# A nanobody against bacterial glutaredoxin, side chain by side chain

The target is a bacterial glutaredoxin: MDPTLKAQFDETVKSHPIVLFMKGNALFPQCGFSARALQLLQPLGPVHTVDVLADPNVRQGIKDYSNWPTIPQVYIHGKFVGGSDILMELAERGELQDLVAAGGK

The starting binder is a nanobody: QLQLQESGPGLVKPSETLSLTCTVSGGSIDTGIYLWGWIRQPPGKGLEWIGHIFFVGLTKYNPSLENRVTISVDTSKNQFSLKLSSVTAADTAVYYCARFRRYRGGGSSLDYRGQGTLVTVSS

In silico complex, binder last:
Amino acid sequence: MDPTLKAQFDETVKSHPIVLFMKGNALFPQCGFSARALQLLQPLGPVHTVDVLADPNVRQGIKDYSNWPTIPQVYIHGKFVGGSDILMELAERGELQDLVAAGGK
Amino acid sequence: QLQLQESGPGLVKPSETLSLTCTVSGGSIDTGIYLWGWIRQPPGKGLEWIGHIFFVGLTKYNPSLENRVTISVDTSKNQFSLKLSSVTAADTAVYYCARFRRYRGGGSSLDYRGQGTLVTVSS
């Protein structure tokens, strides 16, 4: 993996409580899974979005960075959590809110 | 060079709690691509899945054991643990800590397993 790109991802995921790599942006999601992930996260606080369609190197790079093959990808307090499926499961159990709240220390 | 190392007492008295810890080295447990869990093999029998934990605390247990099992994670020590309460001789087995790879859509598969530790339940 390109060391410069890795350093950019490291900084991005550590700089914001909630980071979402998605297809499209917050105003215009381009994929249902990306839209669902954003919808689940927005009530919990500010969501920093990165549009992977804007740069093919970012799209492939974030898959290599997380070792996860699909978009969206959510990072909470610098830790890779997963895509829309695990977000739905965590939200249904109330645990997504807890994860966002607990890592602020 | 991921390593999963089981630790805990090899002998447990009936009705007491079996307690094991798995120490993970050569990798981090605080990522969403893995689940961390326990399997066991009683003498002369097949492998039995006990349960697993997602690093944020979400657990899933074998229904036959769920009323006696607690799996916990301590990300600061890169460790996870098993407690199995009210043990009987039927709980004598080789216990393995394990890493499971998550897949999109909810499936998982055994990815890596420790060497195992025998726990004997005997008075």

The site centres on a target strand, K79 to G82. Beside it lie a loop carrying N67, W68 and T70, and a helical surface where hydrophobic I86, L90 and L99 sit among charged E89, R93 and E95. The nanobody's CDR1 meets the strand and loop, CDR2 spans the strand and helices, and CDR3 mainly faces the loop. Numbering is sequential along each chain and follows no antibody scheme.

All structures and binding effects here are computed, and however plausible, none has been measured.

## CDR1 at the target strand

The first variant carries I33→Q, replacing a CDR1 isoleucine that rests against target N67, W68 and F80. Applied to the starting binder, this mutation yields a looser predicted binder. The glutamine keeps F80 and hydrogen-bonds to the backbone of target S66, but gives up the packing on N67 and W68. The new bond probably does not repay the cost of taking an amide out of water.

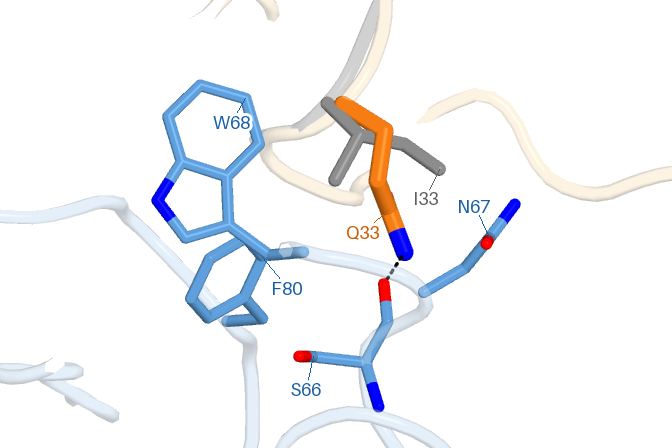
I33→Q beside target S66, N67, W68 and F80, with the old side chain gray, the new one orange and target residues blue. The close-ups each come from a single predicted structure, whose polar contacts are dashed; only those that persist from model to model count as bonds in the text.

I33→V shortens the same isoleucine, with its contacts to target N67, W68 and F80, by one carbon. Predicted affinity improves, and this variant becomes the running best. The valine packs only against F80, so a smaller nonpolar group may simply fit more comfortably, even though it touches less.

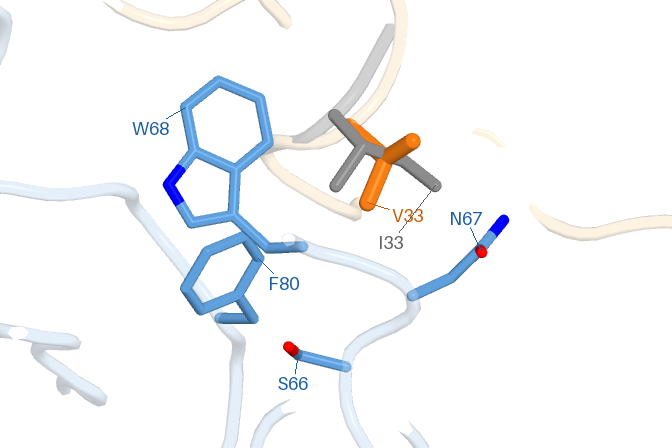
I33→V with target S66, N67, W68 and F80.

Next door, G32→A adds a methyl group to a glycine whose backbone hydrogen-bonds to that of target F80. The variant is expected to fall far short of the running best. No reliable bound arrangement emerges. Such close backbone pairing may leave no room for a side chain, or may need a conformation that only glycine adopts easily.

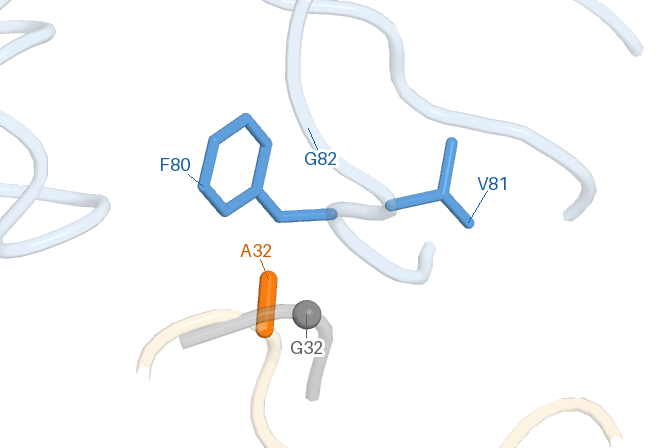
G32→A with target F80, V81 and G82.

## Around the strand and helices

G57→L puts a leucine at a CDR2 glycine that has no persistent contact with the target. This variant is predicted to bind far worse, and it cannot be placed on the target with confidence. Contacts do not explain the loss, though the glycine may be needed for the turn of CDR2.

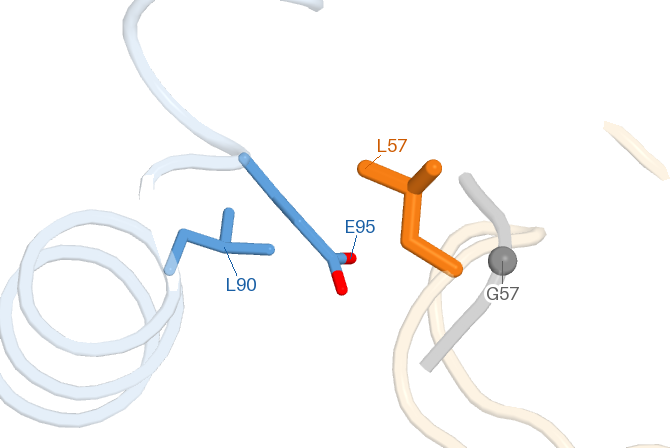
G57→L laid onto the earlier design's pose, near target L90 and E95.

In CDR3, R102→F replaces an arginine lying against target W68 and I86. The mutation yields a much looser binder in the prediction, with no well-defined complex. A rigid ring is presumably a poor substitute for a flexible, positive side chain near the target's acidic D85 and E89.

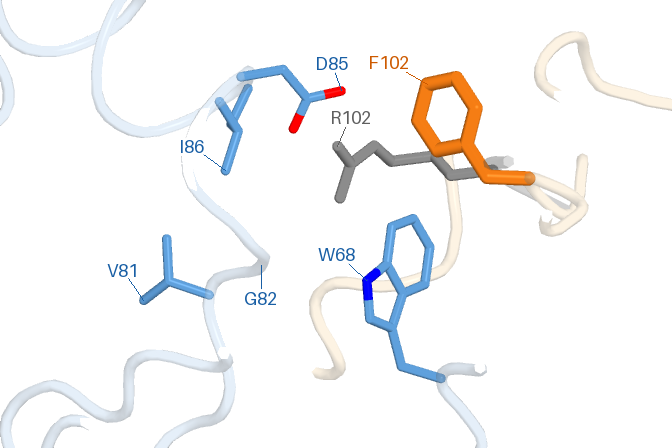
R102→F laid onto the earlier design's pose, with target W68, V81, G82, D85 and I86.

Back in CDR1, T31→I changes a threonine that only grazes target F80. Computed affinity drops sharply. The isoleucine finds no lasting contact, and although binder V33 now reaches target N67, the backbone bond from binder G32 to target F80 disappears. A larger, nonpolar residue here probably disturbs the loop that presents G32.

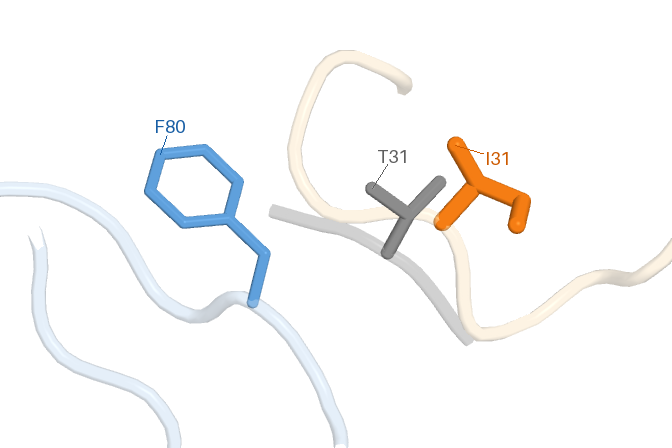
T31→I beside target F80.

R102→V puts a short, branched side chain in place of the arginine on target W68 and I86. The variant is expected to bind far less well than the running best, and again no trustworthy pose results. Since both phenylalanine and valine fare badly, hydrophobicity alone seems insufficient here, and arginine's charge, reach or flexibility is likely to matter.

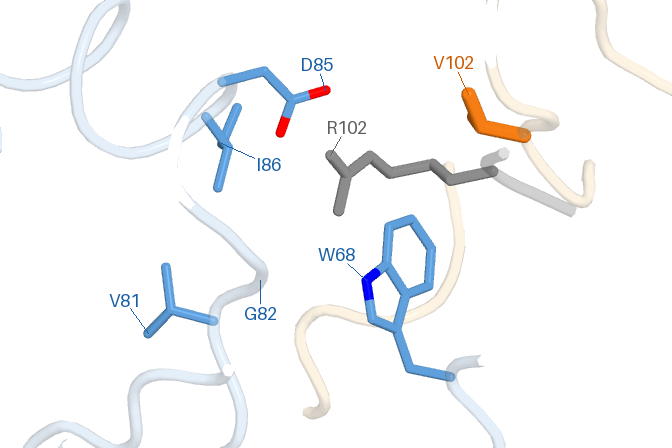
R102→V laid onto the earlier design's pose, with target W68, V81, G82, D85 and I86.

F55→V removes a CDR2 ring that leans on target K79. The variant is modelled as binding far worse, without a settled position on the target. Valine probably cannot cover the lysine's long aliphatic stem as an aromatic face does.

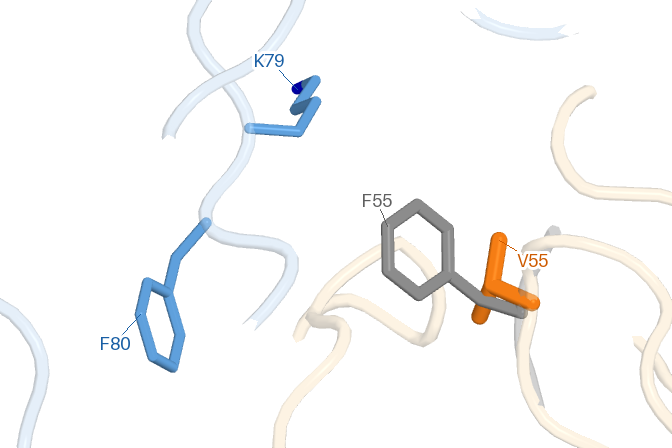
F55→V laid onto the earlier design's pose, with target K79 and F80.

## The target loop around W68

R104→P replaces a CDR3 arginine that touches target T70. It yields a tighter predicted binder and joins V33 in the running best. The proline nestles against target W68, P69 and T70. Its compact ring likely suits this largely nonpolar patch, and its restricted backbone may also steady CDR3.

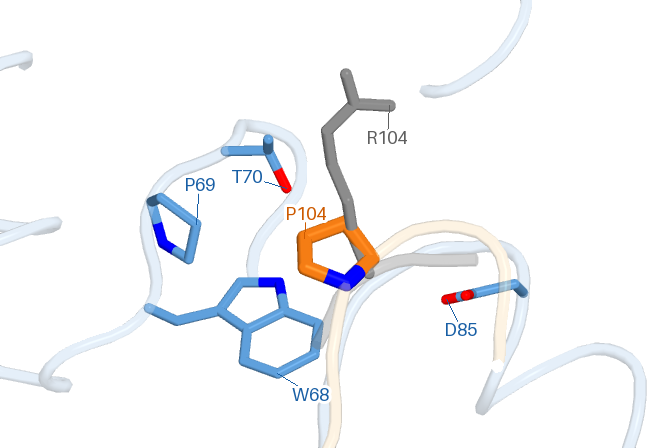
R104→P with target W68, P69, T70 and D85.

V33→A trims the CDR1 valine that sits on target F80. Predicted affinity is essentially unchanged, so valine stays. The alanine touches target N67 instead, while binder L58 loses target E89 and binder R101 loses its hydrogen bond to the N67 backbone. Taken with isoleucine and glutamine, this suggests that position 33 prefers something small and nonpolar, with some freedom in what it touches.

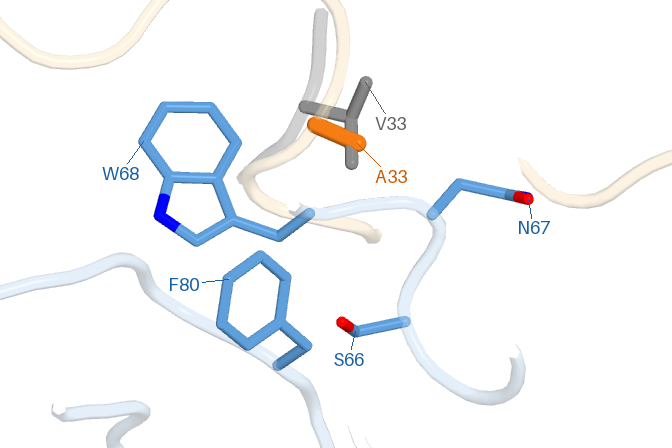
V33→A with target S66, N67, W68 and F80.

Y103→L changes a CDR3 tyrosine in only glancing contact with target W68 and D85. The variant is expected to roughly equal the running best in binding, and is not carried forward. The leucine still brushes W68. Elsewhere, binder F54 loses target L90, binder R102 loses a salt bridge to target E89, and binder G105 loses a backbone hydrogen bond to target D85. Apparently neither these contacts nor the tyrosine is essential.

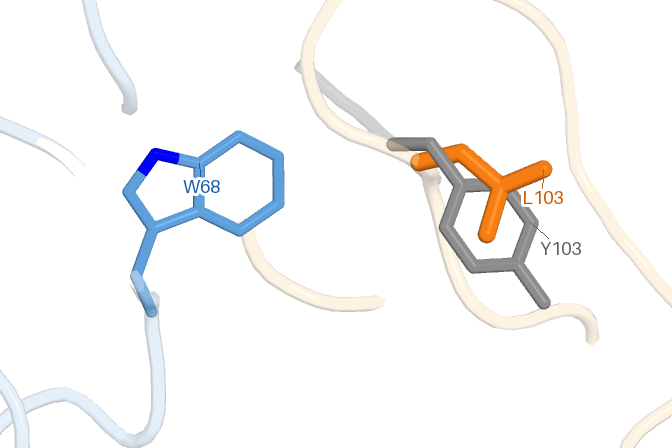
Y103→L beside target W68.

## The hydrophobic patch and its rim

V56→D puts a carboxylate where a CDR2 valine meets target L99. This variant is predicted to bind worse. The aspartate still touches L99 but lies close to target E95, so charge repulsion and a poorer match to the leucine are the likely costs. Binder Y34 gains a hydrogen bond to target N67, while binder L58 slips off target E89.

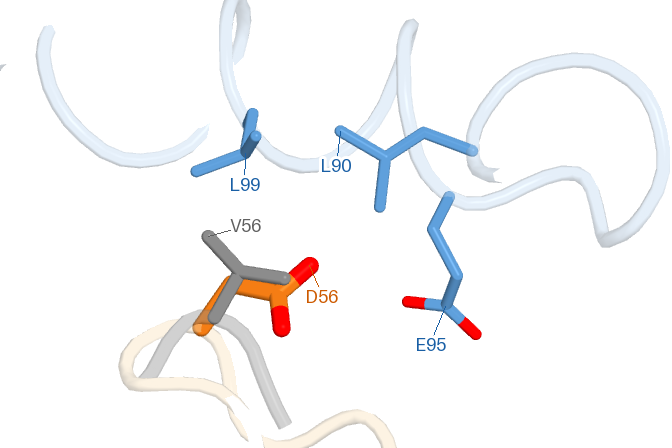
V56→D with target L90, E95 and L99.

T31→N and F54→H come together. The CDR1 threonine skims target F80, and the CDR2 phenylalanine covers target V81, I86 and L90. The pair yields a much tighter predicted binder, which becomes the running best.

Binder N31 still only skims F80. Binder H54 gives up L90, keeps V81 and I86, and adds a hydrogen bond to the V81 backbone. Its neighbours also engage the target strand, F55 gaining F80 and V81, and V56 gaining V81. The links from binder R102 to target E89 and from binder G105 to target D85 are lost. A smaller ring that can hydrogen-bond plausibly seats CDR2 closer, but neither mutation is tested alone, so the credit belongs to the pair.

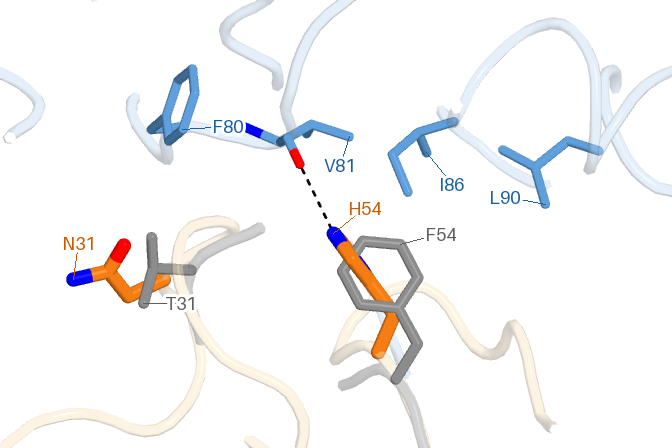
F54→H and T31→N with target F80, V81, I86 and L90.

G32→Y places a large ring on the CDR1 glycine that pairs with the backbone of target F80. Computed affinity is greatly reduced, and no convincing complex forms. Alanine behaves the same way, which suggests that this position needs glycine itself.

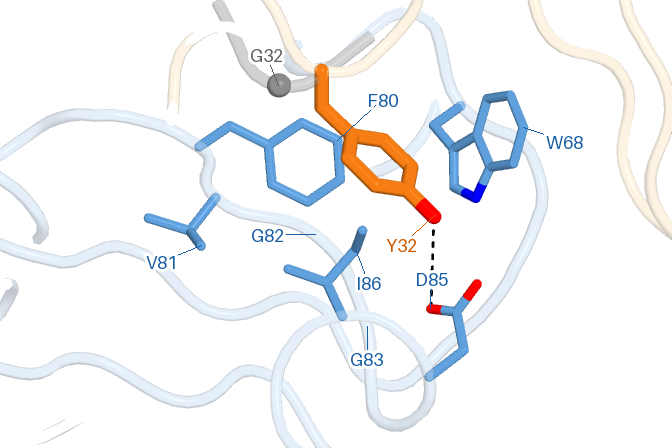
G32→Y with target W68, F80, V81, G82, G83, D85 and I86.

H54→W and V56→S together replace the histidine that bonds to target V81 and packs on V81 and I86, and the valine that touches target V81 and L99. The variant is expected to fall well below the running best, a large loss in binding. The tryptophan spreads over target V81, I86, L90 and L99 without the backbone hydrogen bond, and the serine scarcely reaches L99.

The nanobody also shifts. Its F55 leaves target F80 and V81, its L58 trades target E89 for E95, its V33 reaches target W68, and its Y34 bonds to target N67. The bulky ring may lever CDR2 off the strand, but the loss of the valine could matter as much.

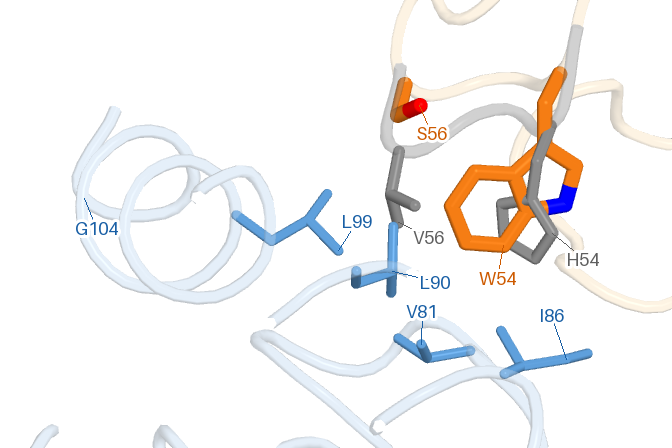
H54→W and V56→S with target V81, I86, L90, L99 and G104.

T59→G strips the side chain from a CDR2 residue whose backbone hydrogen-bonds to target R93. The variant is predicted to bind about as well, and threonine is retained. Glycine keeps the same bond, which probably explains why the side chain matters little.

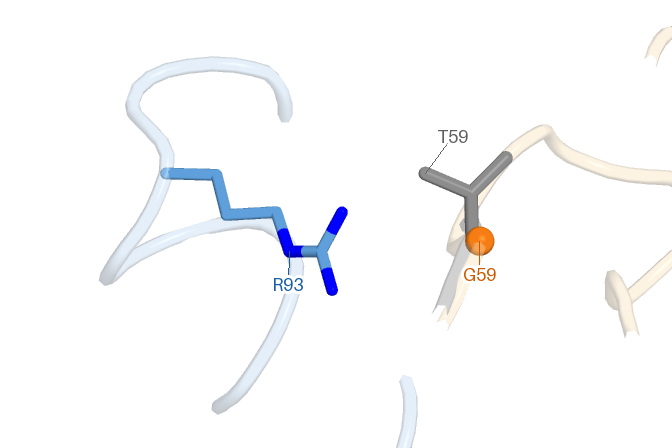
T59→G beside target R93.

## The interface as a whole

The best design carries T31→N, I33→V, F54→H and R104→P. It has a confidently modelled interface and is predicted to bind far better than the start.

Its sequence is: QLQLQESGPGLVKPSETLSLTCTVSGGSIDNGVYLWGWIRQPPGKGLEWIGHIHFVGLTKYNPSLENRVTISVDTSKNQFSLKLSSVTAADTAVYYCARFRRYPGGGSSLDYRGQGTLVTVSS

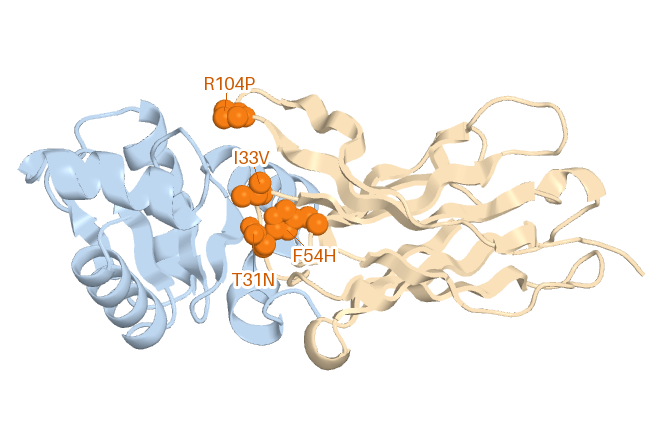
The whole final complex, with the target pale blue, the binder pale orange and the side chains that differ from the start as orange spheres.

Above all, the predictions favor a close fit to the target strand. In CDR1, that means glycine at 32 pairing with the backbone of target F80, and a small nonpolar residue at 33. In CDR2, it means an aromatic ring at 55 over target K79 to V81, and a modest hydrophobic residue at 56 against target V81 and L99. Histidine at binder position 54, bonded to the target V81 backbone, is favored in combination with asparagine at 31.

In CDR3, the predictions favor proline at 104 against target W68, P69 and T70. They also favor arginine at 102, which packs on target W68 and I86 and, in the best design, forms a salt bridge with target D85. Binder D30 pairs with target K79, binder L58 lies on the helical surface, and binder R101 bonds to the target N67 backbone, though no variant tests these residues directly. Binder positions 59 and 103 tolerate the substitutions tried.

The binder changes to avoid, on these predictions, are side chains at 32, leucine at 57, isoleucine at 31, glutamine at 33, a small residue at 55, hydrophobic replacements for R102, negative charge at 56 near target E95, and tryptophan at 54 combined with serine at 56.